# Shaping a nanobody against a Sel1 repeat protein

The target is a Sel1 repeat family protein from Halieaceae, possibly a single domain of it, and the binder is a nanobody. All structures and binding effects here are model predictions, not experimental findings.

Target sequence: MKITTELSQGIRAFNKRHYEEAFRLLEPLAEAGELRAQLILARLYYAGNGVEKSDSRYHYWLQKSADSGDKSSRARVKKLHRQGKLS

Starting nanobody: EVQLQASGGGLVQAGGSLRLSCAASGSISNIVYMAWYRQSPGKERELVAKSGTNNIYYADSVKGRFTISNDAAKNTVDLQMNSLKPEDTAVYYCNAKVVRTVGGIPRVYDVWGQGTQVTVSS

Modelled complex:
């Protein structure tokens, strides 16, 4: 399955550090369940890039990424649960 | 406009196998990902498996028994269902998430195929 133009444009914006643009392009795709968009949104909230930094939204998108099949995200969510950082 | 055609359902004994197929046509370059859902009587439709560009998700209830696969040349997404249980009895639906950009704003919407009945006898 080939990458959509919209996803490609959002990833490119993120790589160029155009974070507000990356968020605008990727948020609808992340809401729809696109994994790469979800991972990028998690990074944006973790660092406060293009959005206000938010641990709760970082955890939200990390969980969504785990639910979309990302093994790294699943492992990190488990670690955060053990540490009591997720409710 | 994306159209989905699902096929491959039927009746099978517990422990048996079935393969569902979903063929996509139309504006297929706008497909973000494809998925299989199922719905049992009296229950909400649930995600079974989802296949994106380089990622696959399975519901816990089907892991190790079901395999989703994607054939880009045929624009199909198949669900191989092994070790079937009576609890897998449901109408199975193929789904695609499709993106359309209007005025520079991406919008994502669902396209659904017709349901196909899978019945697993005990």
């Amino acid at each position: 399955m080939k990458i959509t133009t919209e996803l490609s444009q959002g990833i490119r914006a993120f790589n160029k550090r155009h974070y507000e643009e990356a968020f605008r392009l990727l948020e609808p795709l992340a809401e729809a369940g696109e994994l790469r968009a979800q991972l990028i949104l998690a990074r944006l909230y973790y660092a406060g890039n293009g959005v206000e930094k938010s641990d709760s939204r970082y955890h939200y998108w990390l969980q969504k990424s785990a639910d979309s099949g990302d093994k790294s995200s699943r492992a990190r969510v488990k670690k955060l649960h053990r540490q009591g950082k997720l409710s | 406009e994306v159209q989905l055609q699902a096929s491959g359902g039927g009746l099978v004994q517990a422990g048996g196998s079935l393969r569902l197929s979903c063929a996509a046509s139309g504006s297929i370059s706008n497909i973000v990902y494809m998925a299989w859902y199922r719905q049992s009587p009296g229950k909400e439709r649930e995600l079974v498996a989802k296949s994106g560009t380089n990622n696959i998700y399975y519901a816990d209830s089907v892991k190790g028994r079901f395999t989703i696969s994607n054939d880009a040349a045929k624009n199909t997404v198949d669900l191989q269902m092994n070790s079937l249980k009576p609890e897998d009895t449901a109408v199975y639906y193929c789904n695609a998430k499709v993106v359309r950009t209007v005025g520079g704003i991406p919008r994502v919407y669902d396209v659904w195929g017709q349901g196909t009945q899978v019945t697993v006898s005990s």

Residues are numbered sequentially along each chain, without an antibody numbering scheme.

The starting design engages the target with all three CDR loops. In CDR3, Val99, Pro106 and Val108 cover a helical patch around target Leu25, Leu29 and Ala32, while Thr101 hydrogen-bonds to target Glu6. In CDR1, Tyr33 hydrogen-bonds to the backbone of target Ala32. CDR2 reaches target Gly33, Leu35, Asp67 and Ser68, and the binder's Met34 and framework Asn70 meet target Met1.

Each candidate is built on the best design so far and compared with it. Substitutions are always in the binder.

## 1. Tyr57 to Leu and Pro106 to Gly

The pair is computed to be unfavorable. Tyr57 in CDR2 rests against target Asp67, and Pro106 in CDR3 against target Glu6 and Leu25. The candidate has no reliable binding pose. Losing an aromatic face or loosening the loop with glycine could each be responsible.

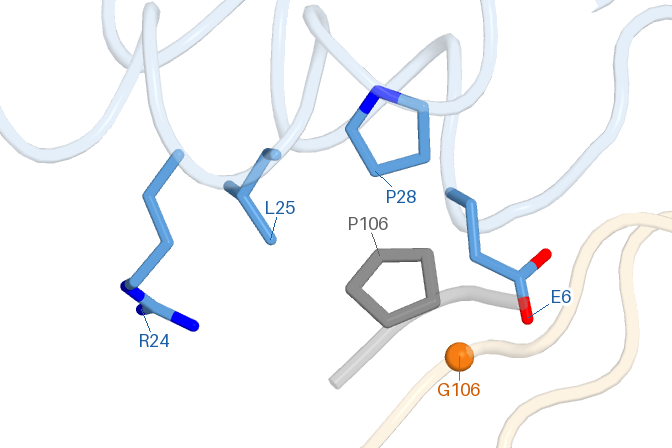
Pro106 to Gly, laid onto the earlier pose near target Glu6, Arg24, Leu25 and Pro28, with the old side chain gray, the new one orange and target residues blue. In every panel, a dashed line is a polar contact in that particular model; the text follows the consensus of the predictions, so the two can differ.

## 2. Val99 to Thr

The calculation disfavors this substitution. Val99 in CDR3 touches target Thr4, Glu6 and Leu29, whereas with threonine the model cannot place the binder confidently. The two side chains are similar in shape, which suggests that a hydroxyl is a poor replacement for a methyl beside Leu29.

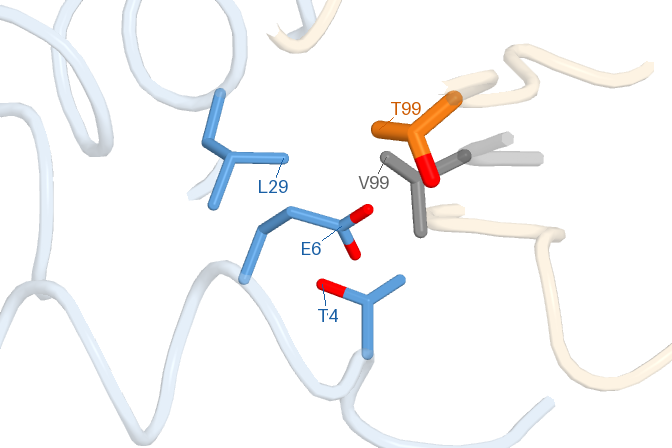
Val99 to Thr, with target Thr4, Glu6 and Leu29.

## 3. Thr53 to Gln and Thr101 to Ser

Together these are computed to be unfavorable. Thr53 in CDR2 only grazes target Met1, Lys2, Ile3 and Arg36, while Thr101 in CDR3 hydrogen-bonds to target Glu6. Serine keeps a hydroxyl and glutamine adds length, but no dependable pose emerges to show which change matters.

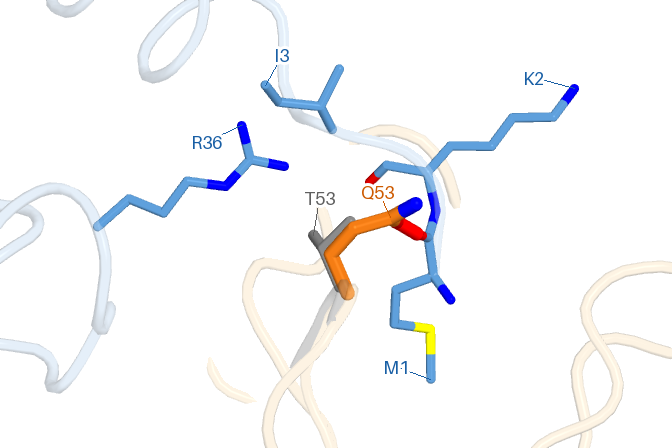
Thr53 to Gln, with target Met1, Lys2, Ile3 and Arg36.

## 4. Asn54 to Asp

This change is favored by the calculation. Asn54 in CDR2 only brushes target Arg36, whereas aspartate forms a salt bridge with it. Adding a negative charge with almost no change in shape probably explains the gain. Asp54 is carried forward.

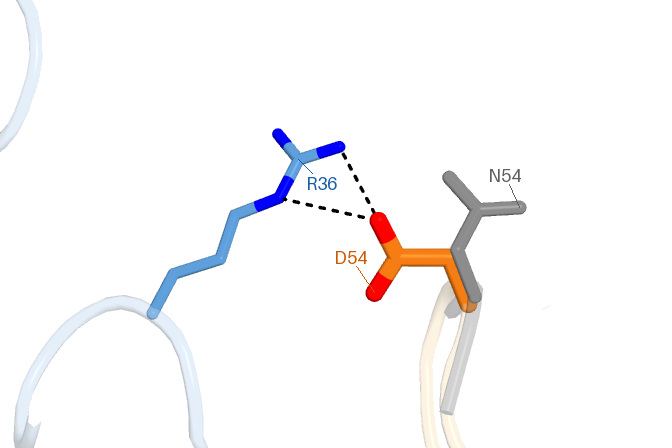
Asn54 to Asp, with target Arg36.

## 5. Thr53 to Met and Val108 to Tyr

The calculation strongly disfavors this candidate. Thr53 lies at the fringe of the target's first residues and Glu34, and Val108 in CDR3 sits against target Leu29 and Ala32. Both replacements are bulkier, so crowding is plausible, but the pose is too uncertain to confirm it.

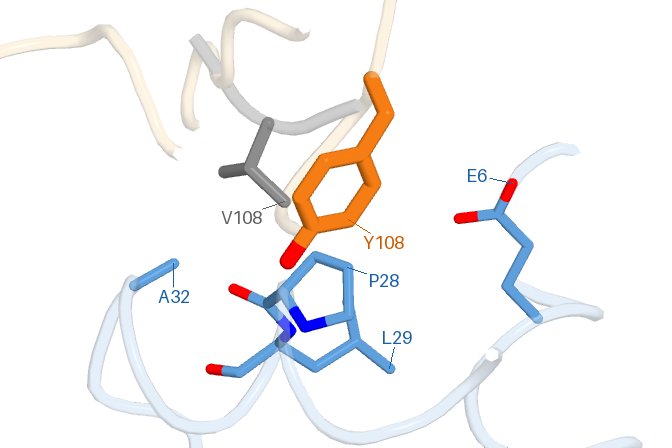
Val108 to Tyr, with target Glu6, Pro28, Leu29 and Ala32.

## 6. Ser51 to His

Histidine here is computed to be favorable. This CDR2 position makes only glancing contact with target Met1 both before and after, so the contacts do not explain the improvement. His51 joins Asp54 in the best design so far.

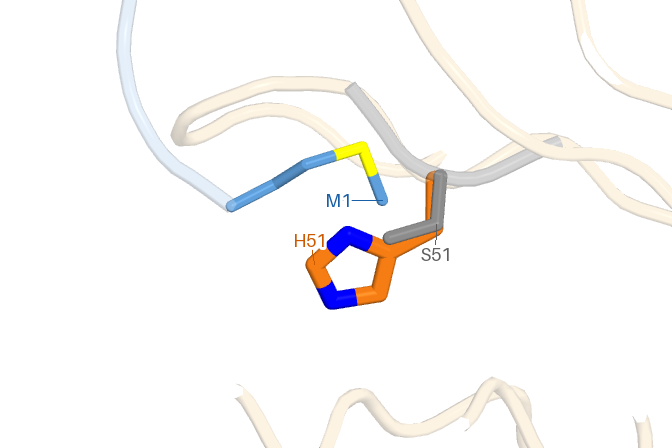
Ser51 to His, with target Met1.

## 7. Val108 to Trp

This substitution is computed to be strongly unfavorable. Val108 leans on target Ala32, and with tryptophan the binder finds no convincing placement. The large indole ring may not fit the interface as it is currently arranged.

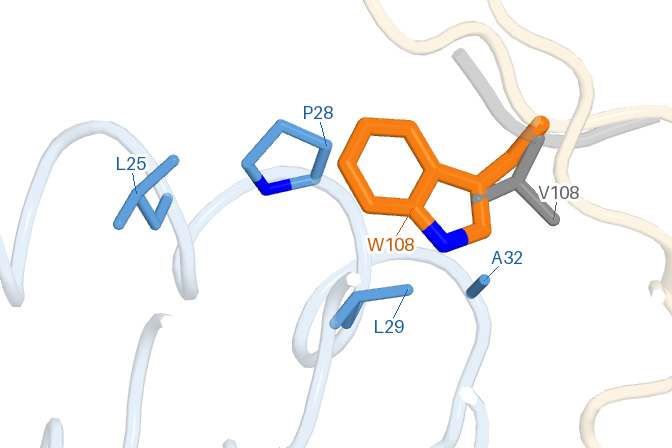
Val108 to Trp, laid onto the earlier pose near target Leu25, Pro28, Leu29 and Ala32.

## 8. Tyr33 to Leu and Val99 to His

These substitutions are strongly disfavored by the calculation. Tyr33 in CDR1 hydrogen-bonds to the backbone of target Ala32 and touches Gly33, while Val99 meets target Thr4, Glu6 and Leu29. The candidate's pose is unresolved. Leucine cannot make that hydrogen bond, and histidine brings a polar ring toward Leu29, but their effects cannot be separated.

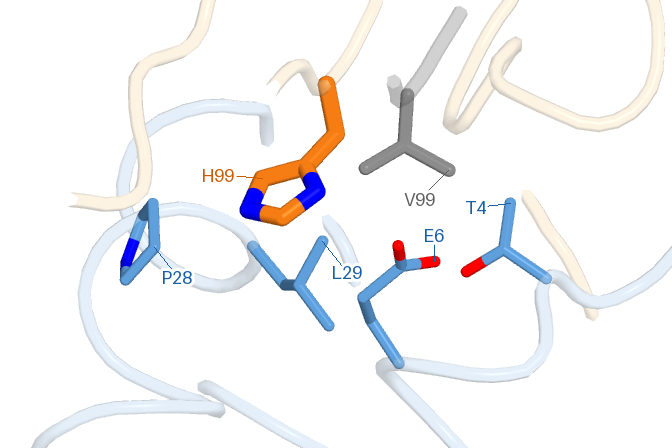
Val99 to His, with target Thr4, Glu6, Pro28 and Leu29.

## 9. Tyr33 to Val and Val108 to Trp

The calculation strongly favors this combination. Val33 gives up the hydrogen bond to target Ala32 but stays against Gly33. Trp108 spreads across target Pro28, Glu31 and Ala32, where valine reached only Ala32. Elsewhere, binder Ile31 gains contact with target Met1, binder Lys50 loses its hydrogen bonds to target Gly33 and Ser68, and Val99 leaves target Thr4.

The same tryptophan fared much worse in candidate 7, so its effect depends on position 33. Both positions border target Ala32, and shrinking the tyrosine plausibly lets the indole settle onto the helix. Val33 is not tested alone. Both substitutions are carried forward.

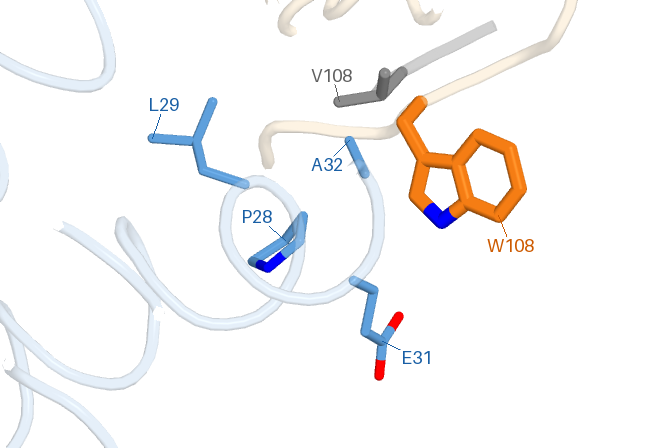
Val108 to Trp, with target Pro28, Leu29, Glu31 and Ala32.

## 10. Pro106 to Phe

Phenylalanine is computed to be highly unfavorable. Pro106 nestles against target Glu6, Leu25 and Pro28, whereas Phe106 meets target Leu29 and Glu34 in a different binding pose. Proline's compact ring and constrained backbone may be what fit CDR3 to this patch.

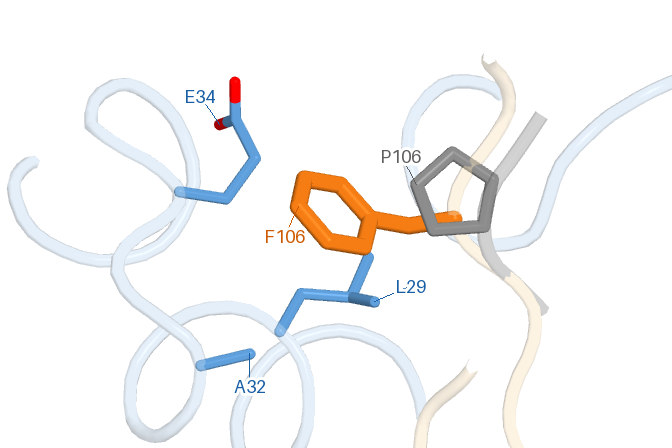
Pro106 to Phe, with the old binder laid onto the new pose near target Leu29, Ala32 and Glu34.

## 11. Lys97 to Arg and Arg100 to Lys

This CDR3 pair is computed to be roughly neutral. Arg97 keeps lysine's contact with target Ala32 and adds a hydrogen bond to the backbone of Glu31. Position 100 skims target Glu6 either way. Both charges are preserved, and the added bond brings no clear net gain, so neither substitution is kept.

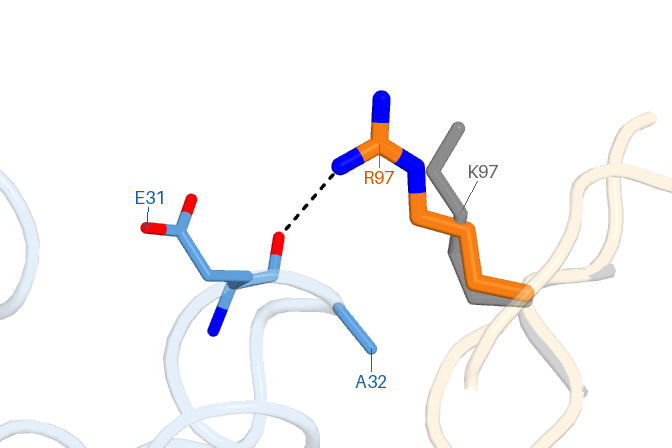
Lys97 to Arg, with target Glu31 and Ala32.

## 12. Ile31 to Leu and Gly52 to Pro

The calculation heavily disfavors the pair. Ile31 in CDR1 lies against target Met1, and Gly52 in CDR2 just reaches it. The binder shifts to another pose, where Leu31 has no consistent partner and Pro52 touches target Glu31. Proline may distort CDR2, though the leucine could also contribute.

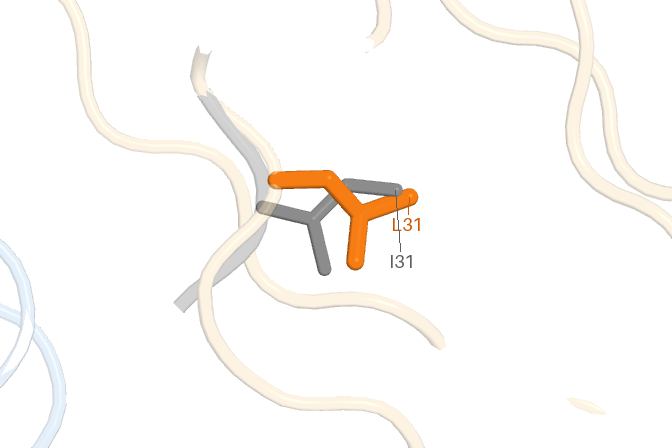
Ile31 to Leu, with the old binder laid onto the new pose and no target residue close enough to draw.

## 13. Asp54 to Met and Tyr57 to Phe

This candidate is computed to be strongly unfavorable. Asp54's salt bridge to target Arg36 disappears, as does Tyr57's contact with target Asp67, Ser68 and Gly69. In a changed pose, Met54 touches target Tyr60 and its backbone hydrogen-bonds to target Arg57, while Phe57 makes no lasting contact. Losing the charge is a likely cost, given candidate 4, but tyrosine's hydroxyl may matter too.

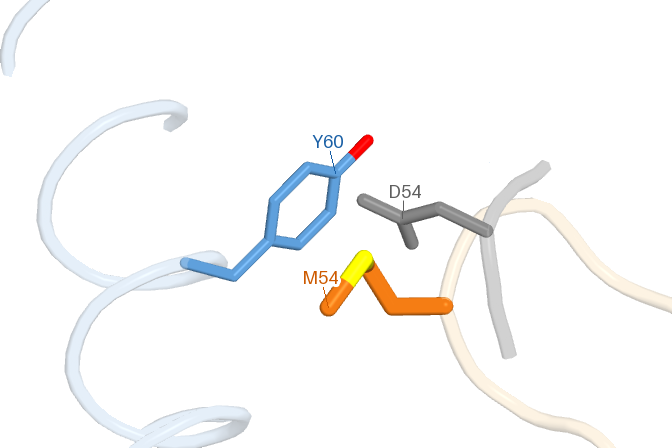
Asp54 to Met, with the old binder laid onto the new pose near target Tyr60.

## 14. Ile28 to Thr

The calculation is essentially indifferent to this substitution. Neither side chain at this CDR1 position contacts the target consistently, which probably explains why added polarity matters so little. Ile28 stays.

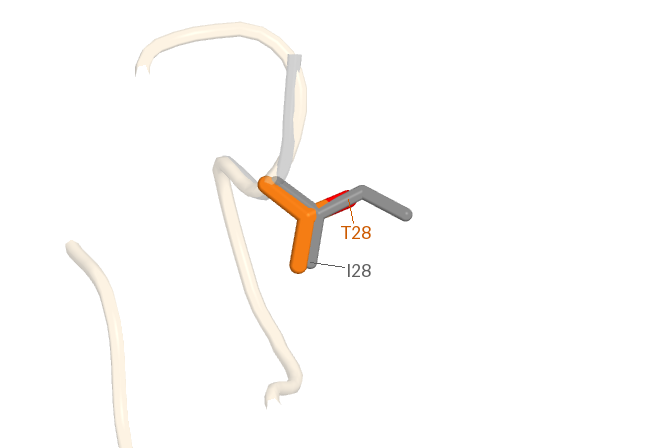
Ile28 to Thr, with no target residue close enough to draw.

## 15. Thr101 to His

This change is strongly disfavored by the calculation. His101 still touches target Glu6 but lacks threonine's hydrogen bond. Binder Val99 also loses target Glu6 and Pro106 loses target Leu25, although binder Val32 picks up target Ala32. The larger ring seems to unseat CDR3.

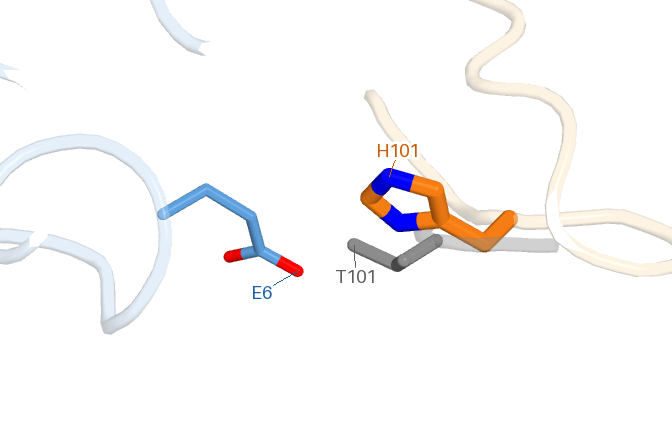
Thr101 to His, with target Glu6.

## 16. Gly52 to Asp

Aspartate here is computed to be very unfavorable. Where glycine only grazed target Met1, Asp52 hydrogen-bonds to the backbone of target Leu35 but presses against the like-charged Glu34. Binder Lys50 regains its hydrogen bonds and Val32 reaches target Leu29, yet binder Ile31, His51 and Asn70 all lose target Met1. Charge repulsion and the lost Met1 contacts probably outweigh the gains.

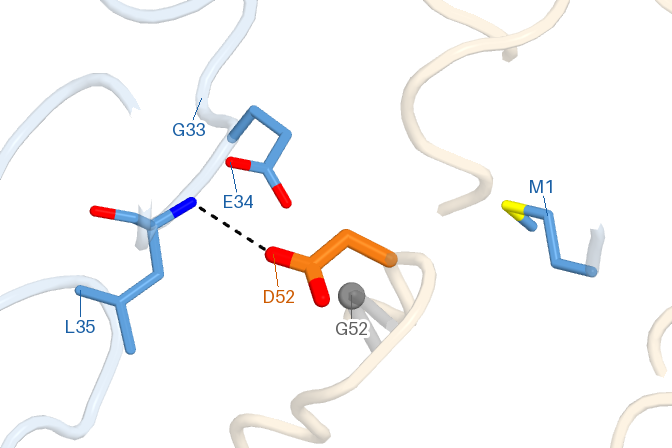
Gly52 to Asp, with target Met1, Gly33, Glu34 and Leu35.

## The resulting design

The overall best is candidate 9, which carries Tyr33 to Val, Ser51 to His, Asn54 to Asp and Val108 to Trp. It is computed to be far more favorable than the start, and its interface is predicted with confidence.

Final nanobody: EVQLQASGGGLVQAGGSLRLSCAASGSISNIVVMAWYRQSPGKERELVAKHGTDNIYYADSVKGRFTISNDAAKNTVDLQMNSLKPEDTAVYYCNAKVVRTVGGIPRWYDVWGQGTQVTVSS

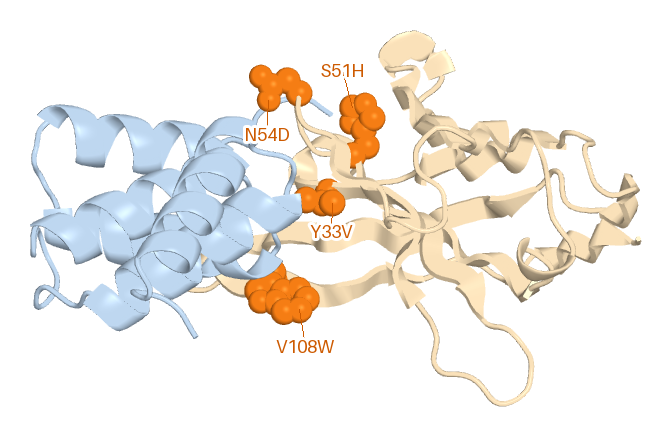
The final complex, with the target pale blue, the binder pale orange and side chains that differ from the start as orange spheres.

## What this target wants from a binder

The predictions favor a closely fitted CDR3 over the target's helical patch from Leu25 to Ala32. That means nonpolar Val99 against target Leu29, compact Pro106 against Leu25 and Pro28, and Thr101 offering a hydrogen bond to Glu6. Tryptophan at binder position 108 covers more of this surface, but is favored only with the small Val33 in place of tyrosine.

In CDR2, the predictions favor an acid at position 54, facing target Arg36. Binder Asn55 and Tyr57 cover target Leu35 and the stretch from Asp67 to Gly69, although tyrosine's role is never isolated. Target Met1 is held by binder Ile31, Met34, His51 and Asn70, with histidine preferred over serine at 51 for unclear reasons.

The calculations argue against polar replacements at binder position 99, bulky rings at 101 or 106, a large aromatic at 108 while Tyr33 remains, and an acid at 52 beside target Glu34. Glycine remains the safest predicted choice at 52, while the peripheral substitution at 28 and the charge-preserving pair at 97 and 100 make little predicted difference.